# A minibinder against a Bacillaceae MarR-family regulator

The target was a DNA-binding transcriptional regulator of the MarR family, from Bacillaceae. Its binding site was mostly helical, with aromatic and aliphatic side chains set among charged ones, plus a tyrosine and a histidine in loops.

Target sequence: MDKKELLRAVDESLFDLSLCVEEEFGAHFHEIPDRYRFVLLMVSRYSTLYVRDVAELLHASRSSVSQLLSKMEAEEYIVRELDPNERRQTFVKLGRAGKAALEAMRETRNRISAKYLRQLSHEDLEDFYRIANNLKTIVKEEQEAYTSHTCEREIEYNN

Starting binder, 92 residues: MFFDFEFLFRLSFIFVKKLSKKELDEFIDMIRENVPPEKSKDIIRLARKLRDTDISSEELFYLLMMIFHGLRKAGVSNDKLREFRRFLTEKR

Computed backbone of the complex, before any changes:
Amino acid sequence: MDKKELLRAVDESLFDLSLCVEEEFGAHFHEIPDRYRFVLLMVSRYSTLYVRDVAELLHASRSSVSQLLSKMEAEEYIVRELDPNERRQTFVKLGRAGKAALEAMRETRNRISAKYLRQLSHEDLEDFYRIANNLKTIVKEEQEAYTSHTCEREIEYNN
Amino acid sequence: MFFDFEFLFRLSFIFVKKLSKKELDEFIDMIRENVPPEKSKDIIRLARKLRDTDISSEELFYLLMMIFHGLRKAGVSNDKLREFRRFLTEKR
């Protein structure tokens, strides 16, 4: 199997794994509606999130998103605040229930991960650790090379 | 960390391809064949956005997540979900 074929096989295996993980997560975590989960993931990932960004990322109408966010805010999953620097823009931030829900989701994810990782043989777990560390090193070296010495890649992004 | 669904899902679409108009029509046909008509409308609406020329990588990630979430909620089997993913990532 050449390297391209192997990369595709790895890619397919990771997809299969993602399906299994999501299925188990859904089976063990029913505390909030799925659309709430997507919004909370967005709020947790982006330091600045506007109502318009939620509509764009959810690929949904403004009226549908407004209705969703109003329900979420009434249930304290989020808070909407006017941007003092952009009068027509409204921030979406975590509310008290949103913070609790993200923590519960993280705990559920960690529990599922631990459940399956402990079932690997000692040899497989050693290989996984080695591969993860190799990838970490590759990423760190690429980032250091990019930021220090690579003008050609900056030209591609064209500021 | 290791079994972070978002991370695994992103990695499983590294090789996502731009669909031609013909390929998009075939993908939509696959959706219609596997999803009851009452549930397919929203999924098809999302699928049509796969040809958008200005879609960012984050917009594409959430688009794919919602398409596959919709397929799963409509009862599409894991074997069929693999076929859907393969269609979006395989060069034919």

All structures and outcomes here came from computational prediction and assessment of the interface, not from measurement. Each variant was built on, and compared with, the best design so far, called the parent. Mutations always refer to the binder.

## Helix 1 and the surrounding contacts

Once R45V+R72H was in the sequence, predicted affinity was about unchanged, and the starting design remained the parent. Arg45 in binder helix 3 had hydrogen-bonded to the backbone of target His59, and Arg72 in helix 4 had formed a salt bridge with target Glu22. Neither replacement held a steady contact. These polar links apparently added little, as often happens where water competes for the same groups.

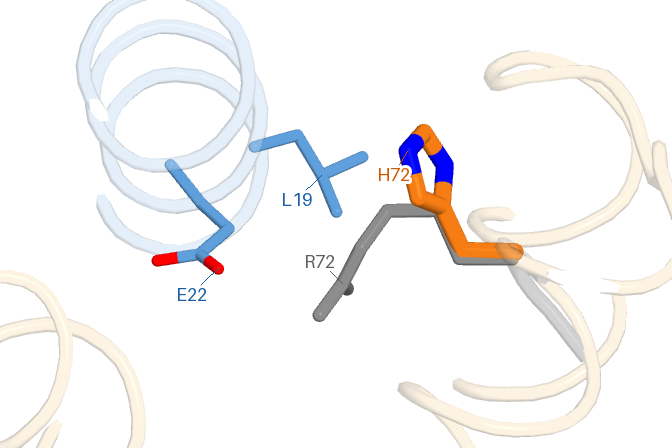
R72H near target Leu19 and Glu22, with the old side chain gray, the new one orange and target residues blue. Only one of the repeated predictions is pictured each time, with dashes for its possible hydrogen bonds; some don't hold up in repeat predictions, and the text doesn't count them.

L11V+L63N in the binder weakened predicted binding and was dropped. Val11 in helix 1 still lay against target Leu14. In helix 4, Leu63 had rested on target His59, whereas Asn63 only grazed target Leu57. The hydrogen bonds from binder Arg45 and Glu58 to target His59 and Tyr46 also disappeared, suggesting a looser fit against the target's loops.

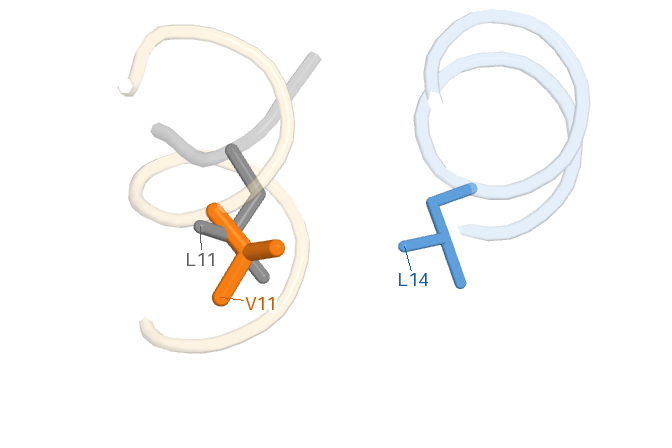
L11V beside target Leu14.

The L8R+R85V variant was predicted to bind far worse and was discarded. Leu8 in helix 1 had nestled against target Leu17 and Ser18. Arg85 in helix 5 had covered target Asp11, Glu12 and Phe15, with a salt bridge to the aspartate. The variant could not be placed reliably on the target. Putting a charge in a nonpolar contact, removing the arginine, or both could have been responsible.

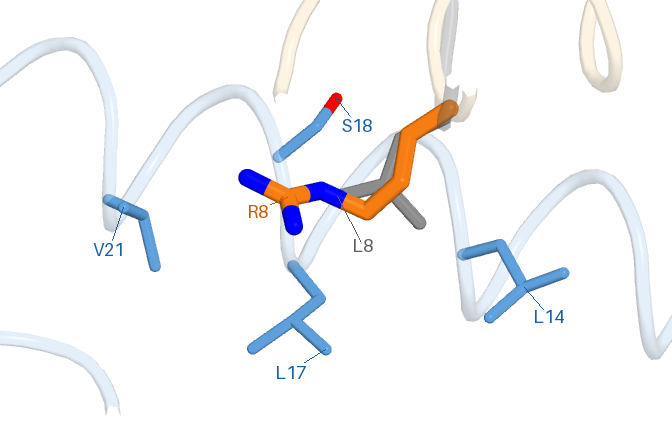
L8R with target Leu14, Leu17, Ser18 and Val21.

With F5L+M66W in place, computed affinity stayed about the same, so the parent was kept. Leu5 in helix 1 met target Ser18 and Glu22 as phenylalanine had. Trp66 in helix 4 retained methionine's contacts with target Phe38 and Leu58 and exchanged target His59 for Arg35. There seemed to be room for a large ring, but no evident reward for it.

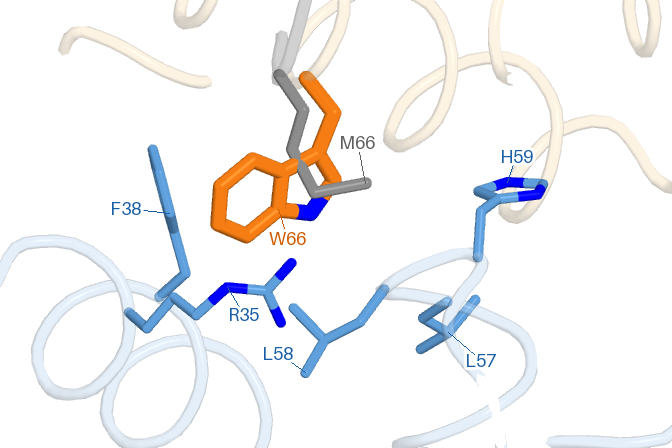
M66W among target Arg35, Phe38, Leu57, Leu58 and His59.

L11I+R72V left predicted binding much as it was and was not adopted. Ile11 preserved the hydrophobic contact with target Leu14, while Val72 had no stable partner. The salt bridge from binder Arg72 to target Glu22 again looked dispensable.

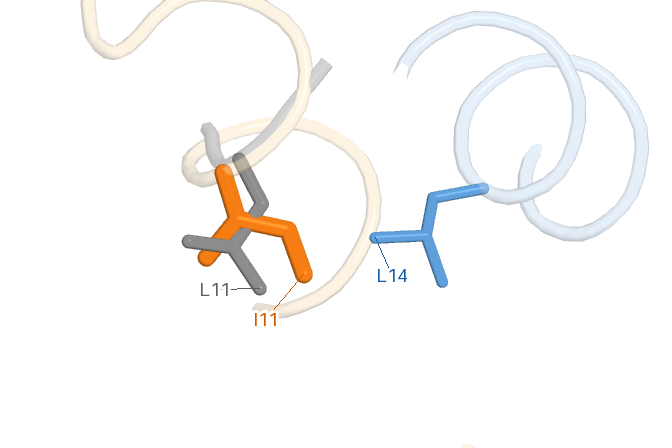
L11I beside target Leu14.

The S12Y+L81S variant bound far worse in the prediction and was rejected. Ser12 in helix 1 had sat against target Phe15, and Leu81 in helix 5 against target Leu19. No dependable arrangement of the new complex emerged. Tyrosine may have been too bulky for the serine's space, and Ser81 may have left a hydrophobic surface uncovered.

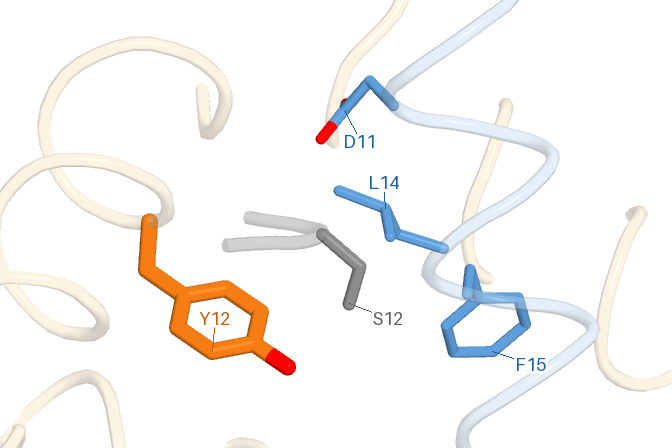
S12Y, with the variant laid onto the parent's pose, near target Asp11, Leu14 and Phe15.

Once S12A+L63Y was introduced, predicted affinity was lower, and the parent stayed. Ala12 kept the contact with target Phe15. Tyr63, however, lay against target Leu57 instead of His59, and binder Glu58 lost its hydrogen bond to target Tyr46. Those changes made position 63 the likelier cause.

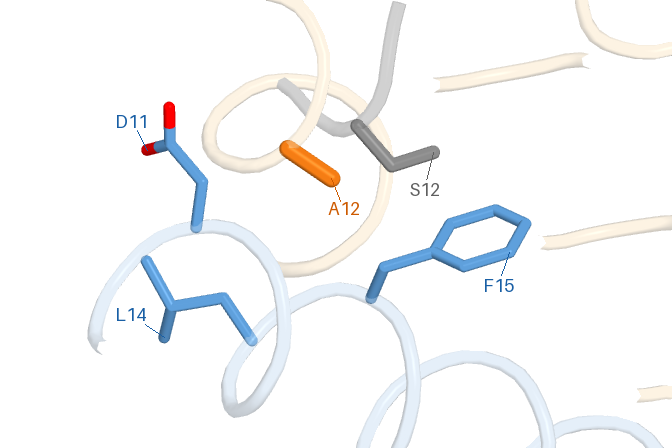
S12A with target Asp11, Leu14 and Phe15.

S12A+L63N weakened modelled binding and was set aside. Ala12 again touched target Phe15, but Asn63 found no lasting contact, and binder Glu58 and Glu59 lost their hydrogen bonds to target Tyr46 and His59. Each replacement of binder Leu63 had given up its packing against target His59 and fared worse. This suggested that the leucine steadied the region, although it was never mutated alone.

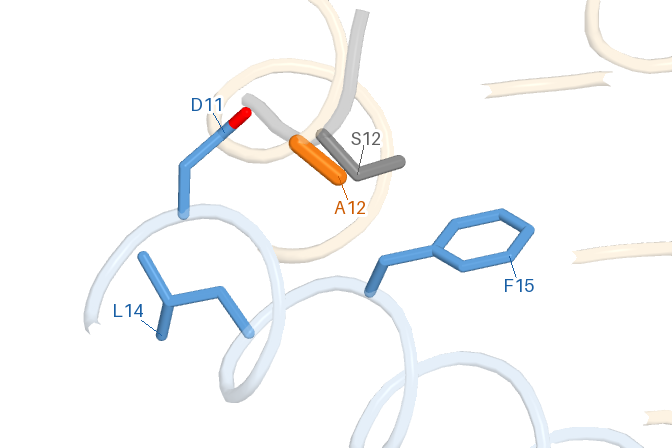
S12A beside target Asp11, Leu14 and Phe15.

The F5D+F15T variant was predicted to bind about as well and was not retained. Asp5 left target Ser18, stayed against target Glu22 and gained a salt bridge to target Arg109. In the loop after helix 1, Thr15 only brushed target Asp11, where binder Phe15 had packed. The new charge pair may have offset the lost packing.

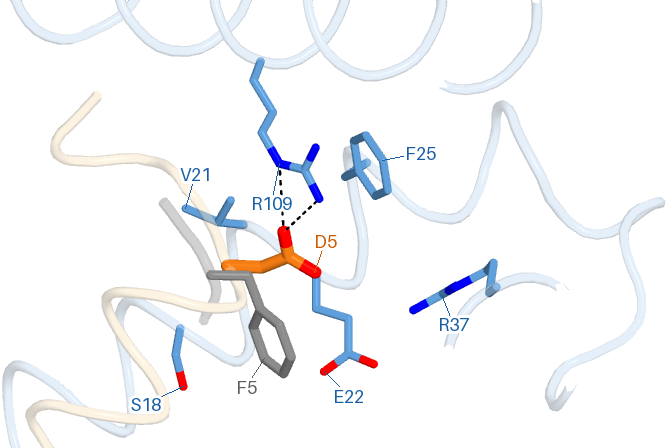
F5D with target Ser18, Val21, Glu22, Phe25, Arg37 and Arg109.

## The target-facing sides of helices 4 and 5

With R10K+F68I in the sequence, predicted affinity was essentially unchanged, as was the parent. Lys10 in helix 1 remained a positive charge near target Arg45, so any repulsion presumably persisted. Ile68 in helix 4 still met target Phe15, suggesting that this contact did not need an aromatic ring on the binder's side.

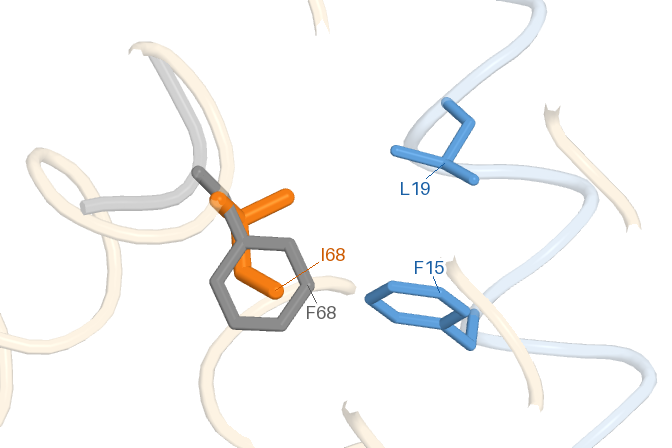
F68I beside target Phe15 and Leu19.

Y62F+R85H strengthened predicted binding, and this variant became the parent. Phe62 in helix 4 kept tyrosine's contacts with target Met42 and Leu57 and added target Leu41, which binder Met65 now reached too. His85 still covered target Asp11, Glu12 and Phe15, with a hydrogen bond to the aspartate replacing the salt bridge. Shedding the hydroxyl plausibly suited the nonpolar patch around binder position 62, but either mutation could have supplied the gain.

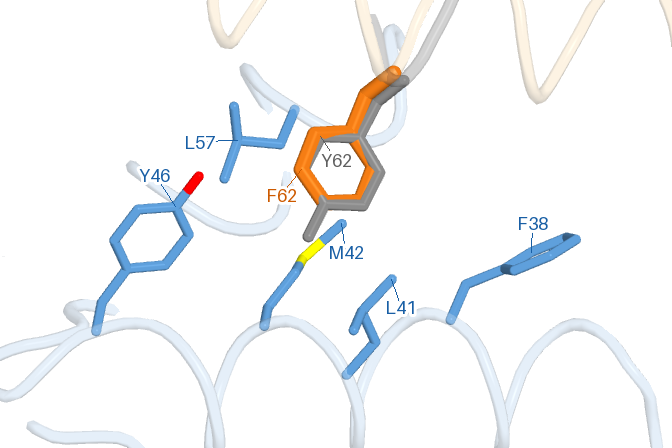
Y62F among target Phe38, Leu41, Met42, Tyr46 and Leu57.

The F5Y+M65L variant bound about as well as the new parent in the model and was not carried forward. Tyr5 kept the contacts with target Ser18 and Glu22. Leu65 in helix 4 held target Phe38 but lost methionine's contact with target Leu41, which therefore seemed inessential.

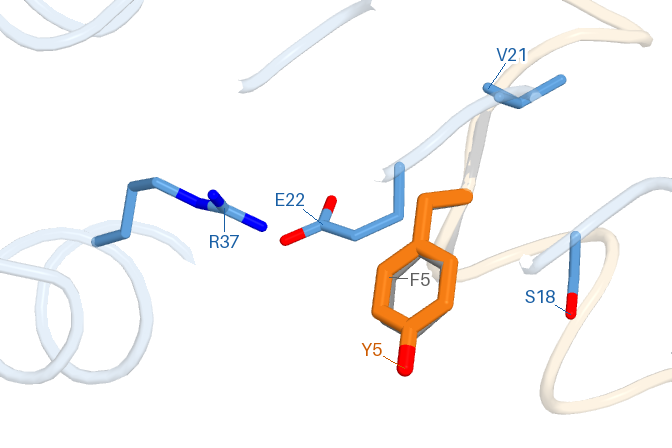
F5Y near target Ser18, Val21, Glu22 and Arg37.

Once D42E+M66Q was added, predicted affinity was higher, and both mutations joined the parent. Asp42 in helix 3 had lacked a steady partner, whereas the longer Glu42 formed a salt bridge with target Arg35. Gln66 lay against target Phe38 and Leu58 as methionine had, and also hydrogen-bonded to the backbone of target Leu57 and Leu58. Glutamine offers similar reach with a polar amide at its tip. Either change could have helped, as could a new salt bridge from binder Glu6 to target Arg109.

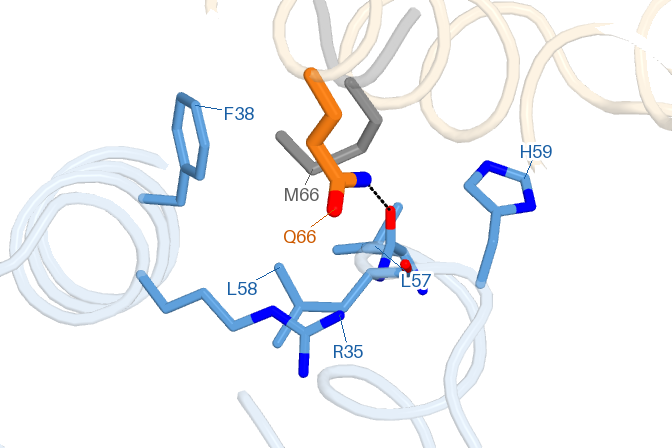
M66Q with target Arg35, Phe38, Leu57, Leu58 and His59.

F9L+F62H greatly weakened predicted binding and was discarded. Phe9 in helix 1 had rested on target Phe15, while Leu9 merely skimmed target Ser18. His62 kept target Met42 and Leu57 and hydrogen-bonded to target Tyr46, but lost target Leu41. The new bond evidently did not compensate, and reduced hydrophobic packing at either position was a plausible cause.

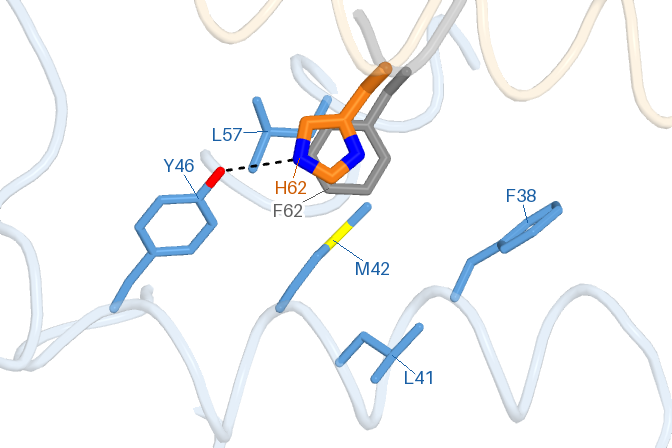
F62H among target Phe38, Leu41, Met42, Tyr46 and Leu57.

The Q66K+R86K variant was computed to bind worse, leaving the parent in place. Lys66 retained the packing and the hydrogen bond to the backbone of target Leu58, but lost the one to target Leu57. In helix 5, Lys86 hardly reached target Glu12, which had formed a salt bridge with the arginine. Either lost polar link might have mattered, and conserving the charge at position 86 had not conserved the interaction.

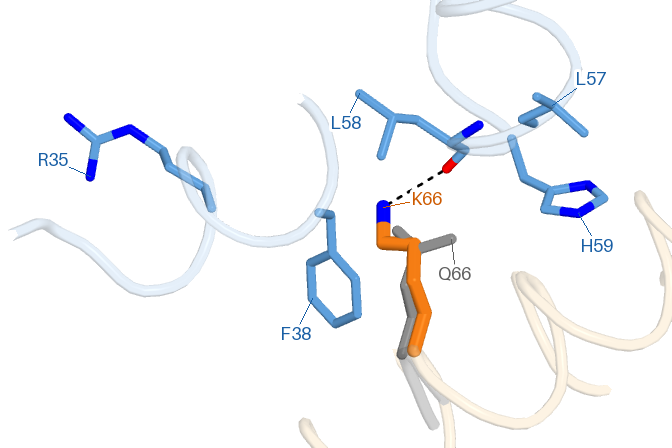
Q66K with target Arg35, Phe38, Leu57, Leu58 and His59.

## Contacts near the target's acidic residues

With E58N+R72E in the sequence, expected affinity was lower, and the pair was dropped. Asn58 in helix 4 kept both the packing and the hydrogen bond with target Tyr46. In this parent, binder Arg72 had bonded to the backbone of target Leu19 and lain against target Glu22, which Glu72 scarcely contacted. Since histidine and valine had been tolerated at position 72, repulsion between the glutamates seemed likelier than a need for arginine. Removing the charge at position 58 may also have contributed.

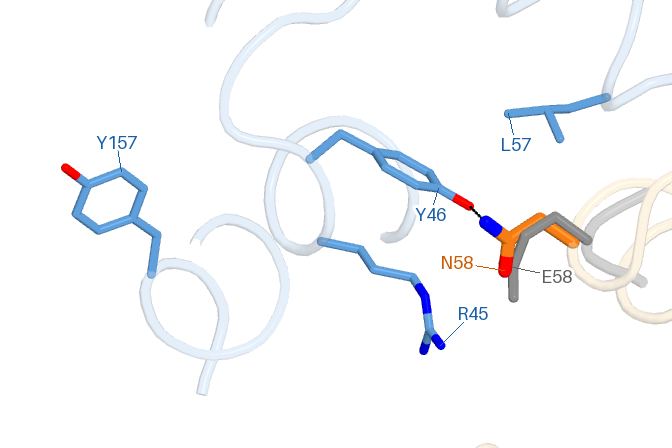
E58N near target Arg45, Tyr46, Leu57 and Tyr157.

L81V+H85L sharply weakened predicted binding and was rejected. Val81, though shorter than leucine, still touched target Phe15 and Leu19. Leu85 kept target Phe15 but lost histidine's contacts with target Asp11 and Glu12. As with valine earlier, a nonpolar residue at position 85 appeared ill suited to these acidic neighbours. However, both variants lacking binder Leu81 also fared far worse, so the cause remained unresolved.

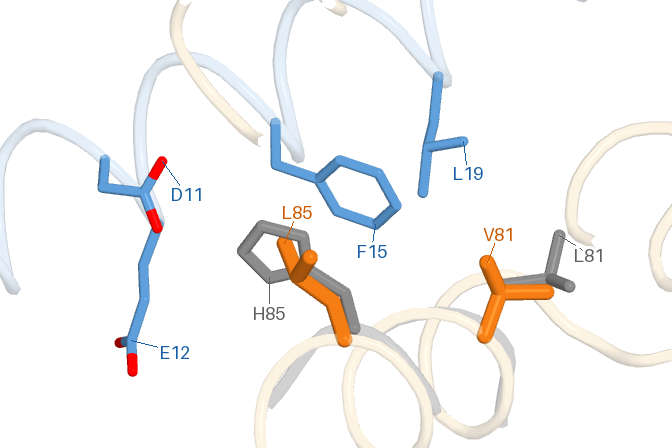
H85L and L81V with target Asp11, Glu12, Phe15 and Leu19.

The D4G+E59Q variant was predicted to bind better and became the parent. Glu59 in helix 4 had placed a negative charge close to target Glu56. Gln59 removed that charge and kept the backbone hydrogen bond with target His59. In the binder's N-terminal loop, Gly4 gave up aspartate's salt bridge and most of its contact with target Arg109. Relief of repulsion was a reasonable explanation, though the more flexible glycine may have played a part.

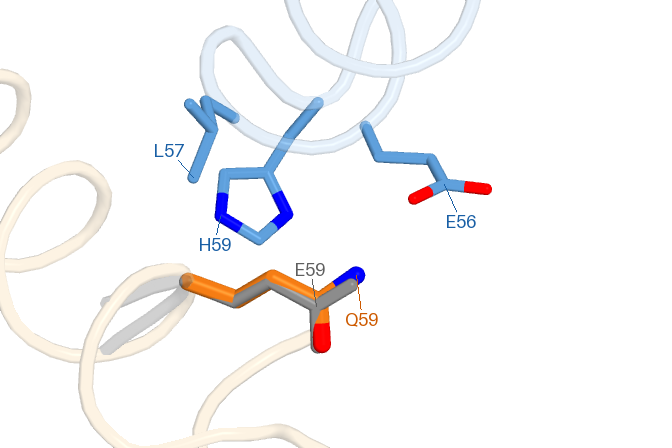
E59Q beside target Glu56, Leu57 and His59.

## The whole interface

The best design carried D4G+D42E+E59Q+Y62F+M66Q+R85H. It was predicted to bind far better than the starting design, with a confidently modelled interface.

Final binder: MFFGFEFLFRLSFIFVKKLSKKELDEFIDMIRENVPPEKSKEIIRLARKLRDTDISSEQLFFLLMQIFHGLRKAGVSNDKLREFHRFLTEKR

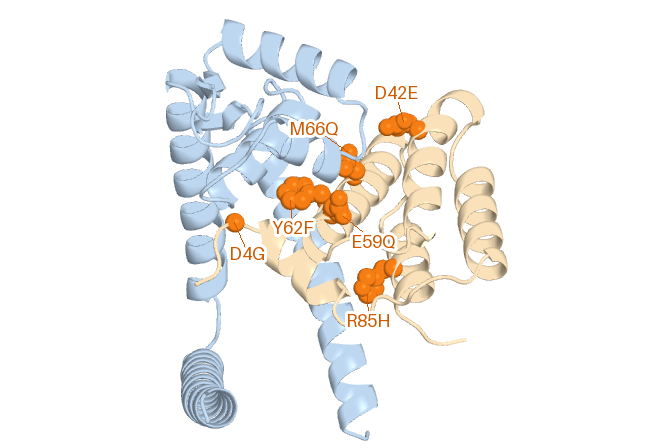
The final complex, with the target pale blue, the binder pale orange and side chains that differ from the start as orange spheres.

The predictions favored hydrophobic cover over two target patches. Binder Leu8, Phe9, Phe68 and Leu81, with a small residue at position 12, met the target helix running from Leu14 to Leu19. Binder Phe62 and Met65 covered the patch around target Phe38, Leu41 and Met42, with binder Leu63 on target His59 nearby.

Around these patches, they favored well-matched polar groups: glutamine at binder position 66 for the backbone of target Leu57 and Leu58, neutral glutamine at 59 near target Glu56, and histidine at 85 and arginine at 86 beside target Glu12. Binder Glu42 was also retained, though its salt bridge was not among the final contacts. Binder positions 5, 10, 15, 45, 65 and 68 tolerated the replacements tried.

Because mutations came in pairs, each preference was an inference. On that basis, the binder changes to avoid were a charge at 8, bulk at 12, smaller side chains at 9 or 81, a polar ring at 62, replacing Leu63, lysine at 66 or 86, an aliphatic residue at 85, and acidic residues facing target Glu56 or, from position 72, target Glu22.